Mutating an antibody Fv against a DUF503 protein

The starting design was an antibody Fv that sat mainly on the helices of a DUF503 domain-containing protein from Anaerolineae, with one heavy-chain loop reaching a neighbouring strand. All structures and binding effects described here were computed, not measured.

Target: MICVLECRFILPGCSSLKEKRSQVKPLINRLQREFNLSASEIDLQDIHDQAVIGCALISPDRVFMEKVMQRVVIFIEAYWKNMQLVDYKIEFY

Starting design: VH: EVQLVESGGGLVQPGGSLRLSCAASGFTSNRYLINWVRQAPGKGLEWVGFIYIRGSMTTTEYSTSVKGRFTISRDNSKNTLYLQMNSLRAEDTAVYYCARREFPGNRHFWGQGTLVTVSS VL: DIQMTQSPSSLSASVGDRVTITCRASSSKGIFHWYQQKPGKAPKLLIYDASSLQSGVPSRFSGSGSGTDYTLTISSLQPEDFATYYCQQDHYDTYTFGQGTKLEIK

Binder residues are marked HC (heavy chain) or LC (light chain), and unmarked residues belong to the target. Numbering is sequential along each chain.

HC Phe50 and HC Tyr52 rested against Ile74, while HC Arg31, HC Tyr52, HC Arg54 and HC Phe103 surrounded Glu77. HC Glu61, from the framework, paired with Lys67. In the light chain, LC Tyr92 lay across Glu34, Phe35 and Phe75, and LC Ile31, LC His33 and LC Asp90 gathered around Tyr79. Each mutant was compared with its parent, the best design up to that point.

Mutant 1 combined HC Y52R and HC G105T. HC Tyr52 had lain against Ile74 and Glu77, hydrogen-bonding to the latter, while HC Gly105 only grazed Lys81. Predicted binding was greatly reduced. The mutant could not be placed reliably on the target, so its contacts were unknown. Arginine may have been a poor substitute for a ring against Ile74, or threonine may have strained CDR-H3.

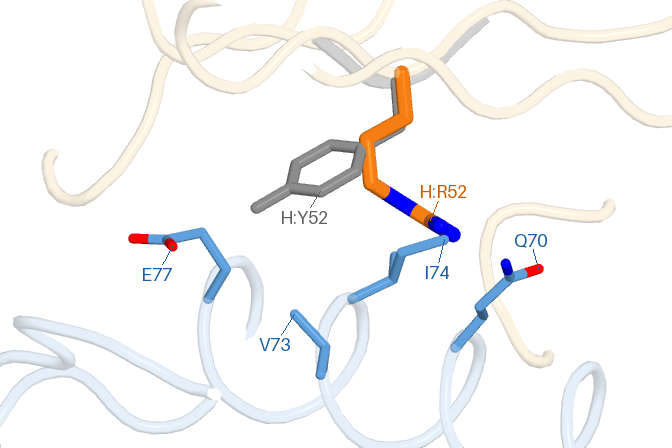
HC Y52R laid onto the parent's pose near Gln70, Val73, Ile74 and Glu77, with the old side chain gray, the new one orange and target residues blue. In every panel, a dashed line is a polar contact in that particular model; a bond that most other predictions lack is treated as absent in the text.

Mutant 2 carried LC H91M, replacing a CDR-L3 histidine that had only brushed Arg71. It scored above the parent in predicted binding and became the new parent. LC Met91 made no lasting contact with the target in this model, so the contacts did not explain the gain.

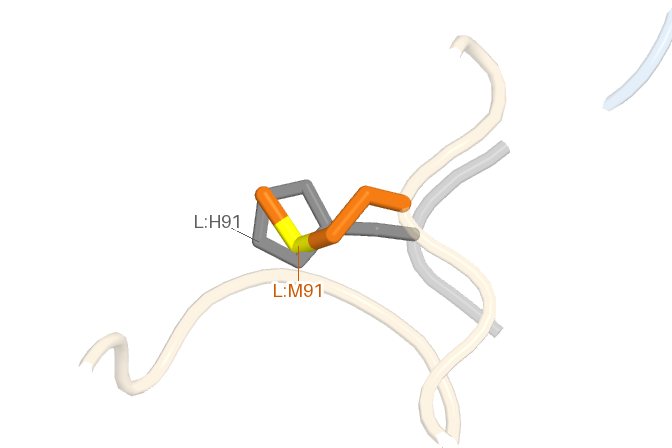
LC H91M, with no target residue near enough to be drawn.

Mutant 3 paired HC H108Y with LC I31E. HC His108 had no regular partner on the target, and LC Ile31 leaned on Tyr79. This was a much better predicted binder, and both mutations were carried forward. LC Glu31 kept the Tyr79 contact and added a salt bridge to Lys81, while HC Tyr108 still did not engage the target. Elsewhere, HC Met57 gained contacts with Gln70 and Val73. The new charge pair was the likeliest cause, though this mutant alone could not separate the two mutations.

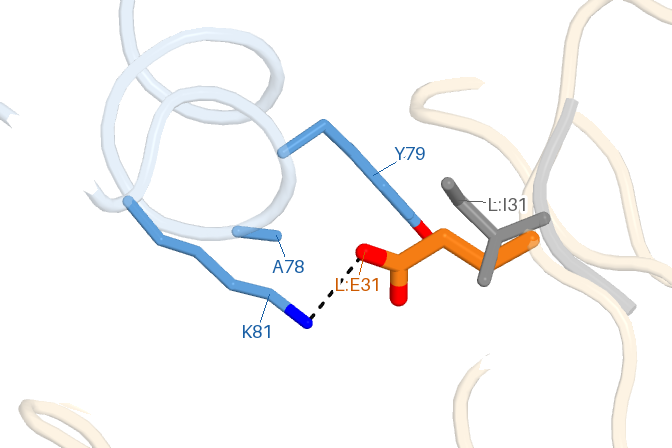
LC I31E beside Ala78, Tyr79 and Lys81, with the old binder laid onto the new pose.

Mutant 4 introduced LC D49T and LC Y92V. LC Asp49 had formed a salt bridge with Lys81. LC Tyr92 had hydrogen-bonded to Glu34 and also covered Phe35, Arg71, Ile74 and Phe75. The mutant scored far below the parent in predicted binding. LC Thr49 touched Tyr79 but gave up the salt bridge, and LC Val92 no longer reached Glu34 or Phe35. Either the missing charge or the shorter side chain could have been responsible.

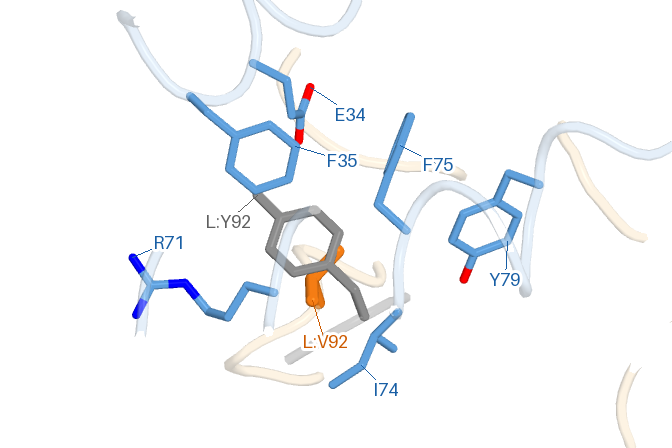
LC Y92V with Glu34, Phe35, Arg71, Ile74, Phe75 and Tyr79.

Mutant 5 made the mutation LC D93H, at an aspartate that rested against Arg71. Predicted binding was reduced. LC His93 still touched Arg71, but nearby contacts rearranged, and LC Met91 lost a contact it had acquired with Phe75. An acid probably suited the positively charged arginine better, even without a defined salt bridge.

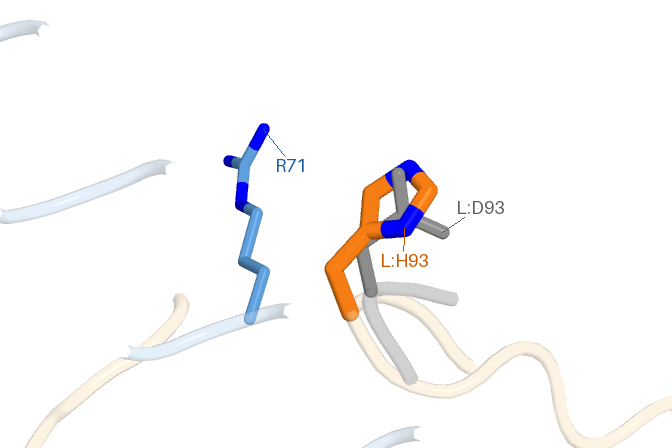
LC D93H next to Arg71.

Mutant 6 changed CDR-H3 with HC R101Q and HC N106Q. HC Arg101 had hydrogen-bonded to the backbone of Ala78, despite lying near the similarly charged Lys81, and HC Asn106 just reached Lys81. The result was a much poorer predicted binder. HC Gln101 only skimmed Ala78, HC Gln106 met Tyr79, and the Fv moved on the target. The arginine's hydrogen bond may have been worth more than its repulsion cost, although the second mutation clouded that reading.

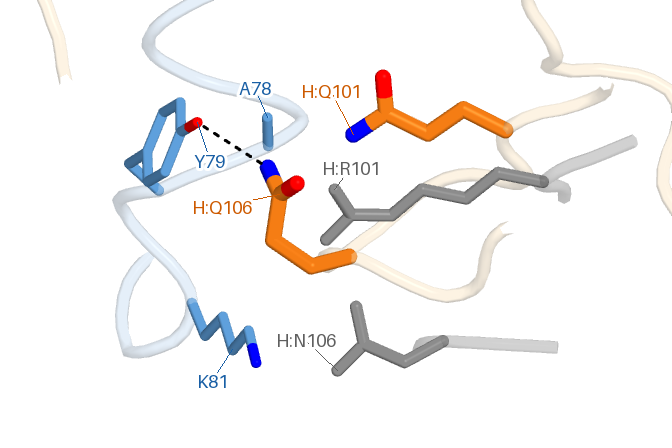
HC R101Q and HC N106Q near Ala78, Tyr79 and Lys81.

Mutant 7 joined HC T58Y and HC T59H in CDR-H2. HC Thr58 had been in faint contact with Gln70, whereas HC Thr59 hydrogen-bonded to Lys67 and Gln70 and nestled against Ile74. Predicted binding was sharply reduced. HC Tyr58 found no consistent partner, HC His59 merely lay against Gln70, and the binder settled in a different position. The bulkier pair probably could not reproduce the close, hydrogen-bonded fit of threonine.

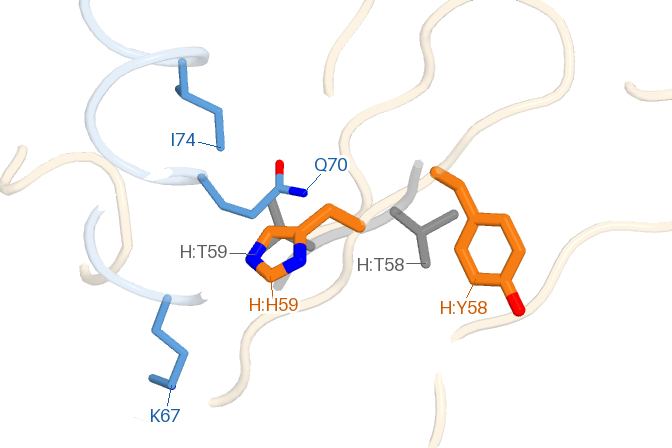
HC T58Y and HC T59H with Lys67, Gln70 and Ile74.

Mutant 8 carried LC E31I, restoring the original isoleucine where glutamate had touched Tyr79 and paired with Lys81. In predicted binding it scored far below the parent. LC Ile31 kept the Tyr79 contact but could form no salt bridge. Because HC Tyr108 was still present, this reversal isolated LC Glu31 and suggested that it had supplied much of the gain in mutant 3.

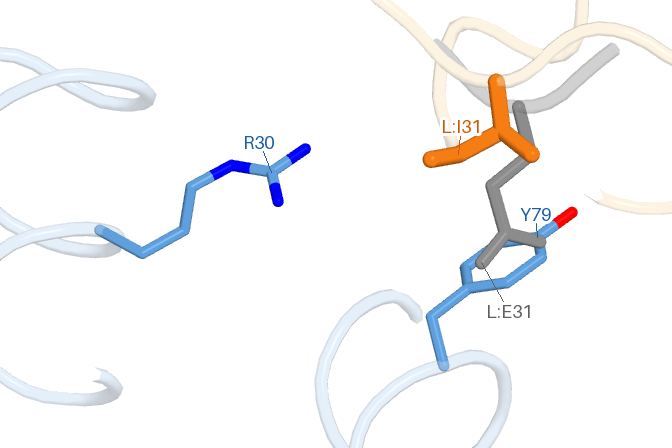
LC E31I near Arg30 and Tyr79, with the old binder laid onto the new pose.

Mutant 9 combined HC R31I and LC K29D. In the parent, HC Arg31 formed a salt bridge with Glu77, and LC Lys29 formed one with Glu34. Predicted binding was essentially unchanged, and the parent was kept. HC Ile31 still touched Glu77, while LC Asp29 put a negative charge near Glu34. The contacts alone would have suggested a loss. These bridges may have been worth little, as is common for charge pairs exposed to water.

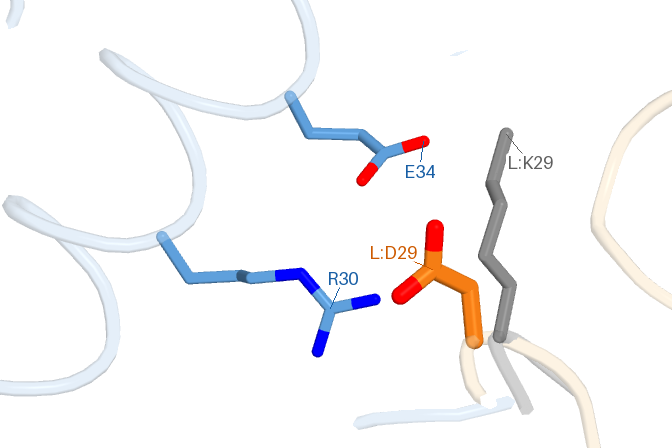
LC K29D beside Arg30 and Glu34.

Mutant 10 tested HC R54N. The arginine had paired with Glu77, hydrogen-bonded to the backbone of Leu85 and Val86, and lain along Leu85 and Tyr88. This mutant was a far poorer predicted binder. Of those contacts, HC Asn54 retained only Tyr88. Arginine has the length and the hydrogen-bond donors to engage a helix and a strand together, and the short, neutral asparagine apparently could not do the same.

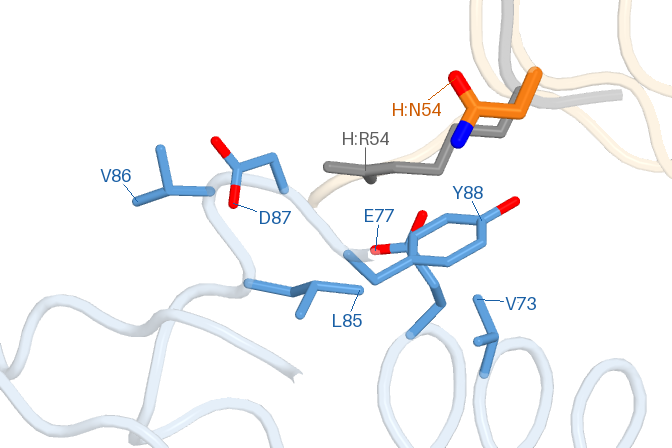
HC R54N with Val73, Glu77 and the strand from Leu85 to Tyr88.

Mutant 11 brought together HC L33I and LC K29R. HC Leu33 had no persistent contact with the target, and LC Lys29 paired with Glu34. Predicted binding was improved, and the mutant became the parent. HC Ile33 lightly touched Ile74, and LC Arg29 preserved the salt bridge. Given the tolerance of LC position 29 in mutant 9, a better fit of the isoleucine was a plausible cause, but neither mutation was tested alone.

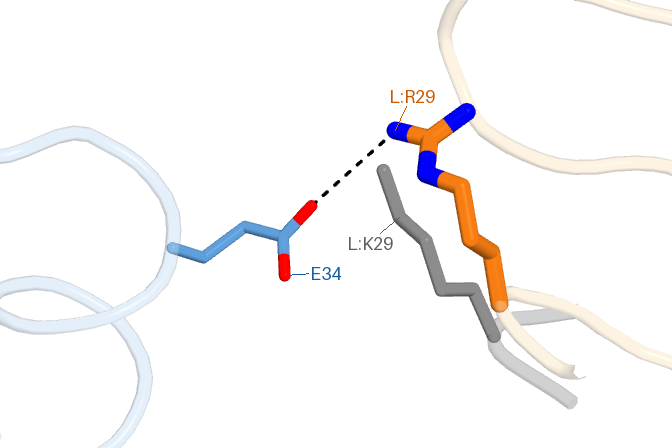
LC K29R beside Glu34.

Mutant 12 carried LC Y92D, at the tyrosine that hydrogen-bonded to Glu34 and spread over Phe35, Arg71, Ile74 and Phe75. It scored far below the parent in predicted binding. LC Asp92 reached only Ile74, and the bridge from LC Glu31 to Lys81 also disappeared. Like valine in mutant 4, aspartate was probably too small to span this partly aromatic patch, and it brought a charge to a largely nonpolar surface.

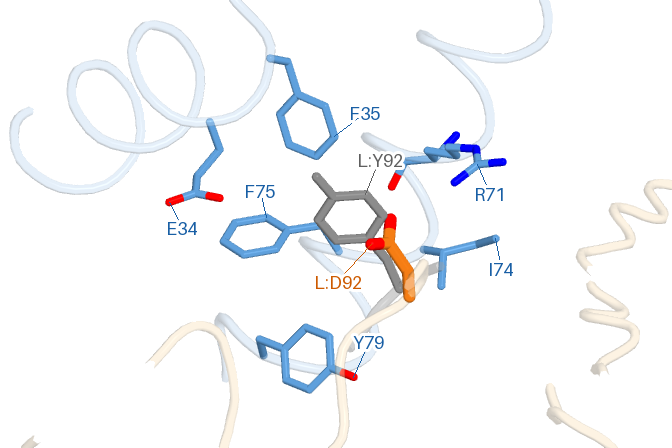
LC Y92D with Glu34, Phe35, Arg71, Ile74, Phe75 and Tyr79.

Mutant 13 introduced HC Y52G, where the tyrosine had covered Val73, Ile74 and Glu77 and hydrogen-bonded to Glu77. Predicted binding was greatly reduced. HC Gly52 made no dependable contact, the Fv changed position, and HC Phe50 lost its hold on Ile74. The ring seemed to brace the surrounding interface as well as making its own contacts, which would also fit the result of mutant 1.

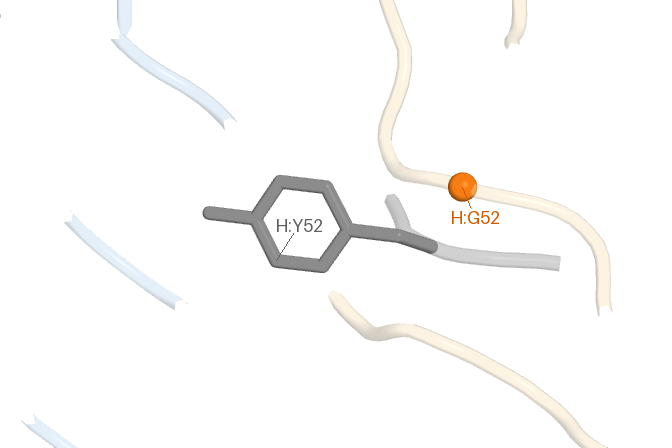
HC Y52G, with the old binder laid onto the new pose and no target residue near enough to be drawn.

Mutant 14 made the mutation LC E31D, shortening the acid that lay against Tyr79 and paired with Lys81. It scored about level with the parent in predicted binding and was not adopted. LC Asp31 kept both interactions, suggesting that charge mattered more here than exact length.

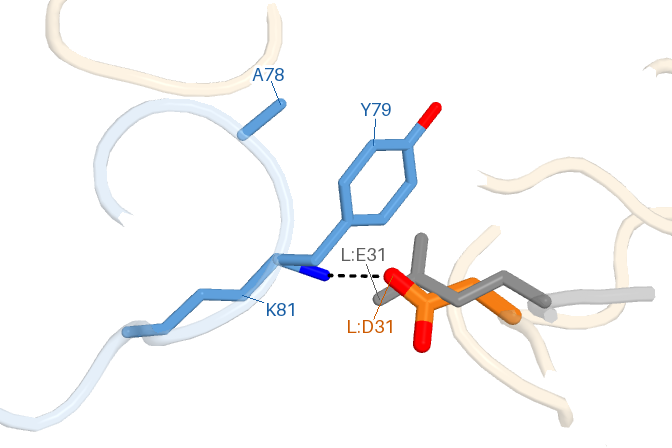
LC E31D beside Ala78, Tyr79 and Lys81.

Mutant 15 placed LC E31W at the same site, replacing the glutamate that met Tyr79 and Lys81. This was a poorer predicted binder than the parent. LC Trp31 lay against Tyr79 but offered Lys81 no salt bridge, and LC Met91 lost its contacts with Phe75 and Tyr79. As with isoleucine, nonpolar contact apparently did not make up for the missing charge.

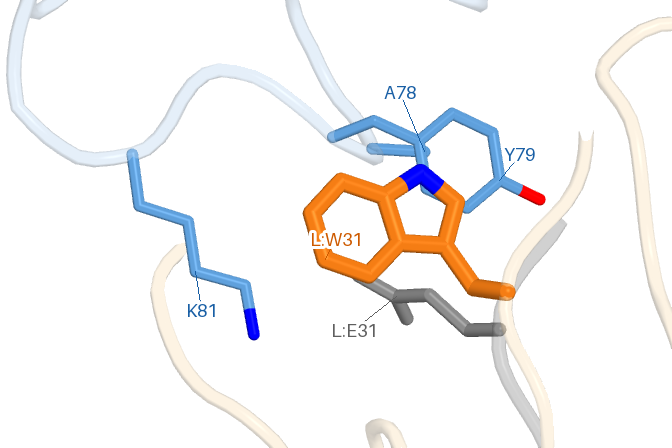
LC E31W beside Ala78, Tyr79 and Lys81.

Mutant 16 combined HC F50D and LC R29L. HC Phe50 had rested on Ile74, and LC Arg29 had paired with Glu34. Predicted binding was severely reduced, and no trustworthy arrangement of the complex emerged. Since LC position 29 had tolerated even a charge reversal in mutant 9, suspicion fell on the acid introduced beside the hydrophobic Ile74, though that mutation was not isolated.

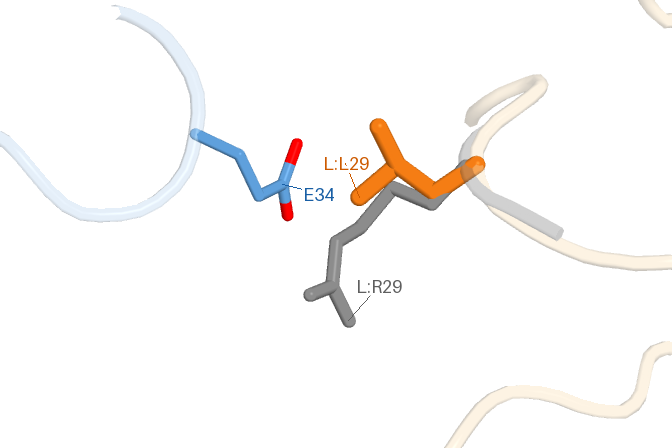
LC R29L near Glu34, with the mutant laid onto the parent's pose.

The best design overall was mutant 11, a far better predicted binder than the start, with a confidently modelled interface. It carried HC L33I, HC H108Y, LC K29R, LC I31E and LC H91M. In this complex LC Met91 lay against Phe75 and Tyr79.

Final design: VH: EVQLVESGGGLVQPGGSLRLSCAASGFTSNRYIINWVRQAPGKGLEWVGFIYIRGSMTTTEYSTSVKGRFTISRDNSKNTLYLQMNSLRAEDTAVYYCARREFPGNRYFWGQGTLVTVSS VL: DIQMTQSPSSLSASVGDRVTITCRASSSRGEFHWYQQKPGKAPKLLIYDASSLQSGVPSRFSGSGSGTDYTLTISSLQPEDFATYYCQQDMYDTYTFGQGTKLEIK

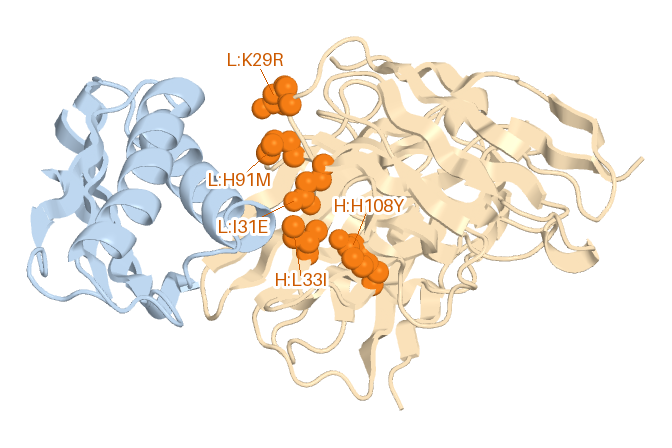
The whole final complex, with the target pale blue, the binder pale orange and the side chains that differ from the start as orange spheres.

The predictions favored aromatic cover for the target's helical surface, with polar partners around it. Single mutations gave the clearest evidence: tyrosine at HC 52 for Val73, Ile74 and Glu77; tyrosine at LC 92 for Glu34, Phe35 and Phe75; arginine at HC 54 for Glu77 and the backbone of Leu85 and Val86; and either acid at LC 31 for Lys81. Aspartate was also preferred to histidine at LC 93, beside Arg71.

Paired mutations gave less certain support to phenylalanine at HC 50 against Ile74, threonine at HC 59 for Lys67 and Gln70, arginine at HC 101 for the Ala78 backbone, and aspartate at LC 49 for Lys81. The salt bridges from HC 31 and LC 29 appeared dispensable. Overall, the predictions favored avoiding small or charged replacements for the aromatics around Ile74, a short neutral side chain at HC 54, and a nonpolar one at LC 31, where Lys81 called for a negative charge.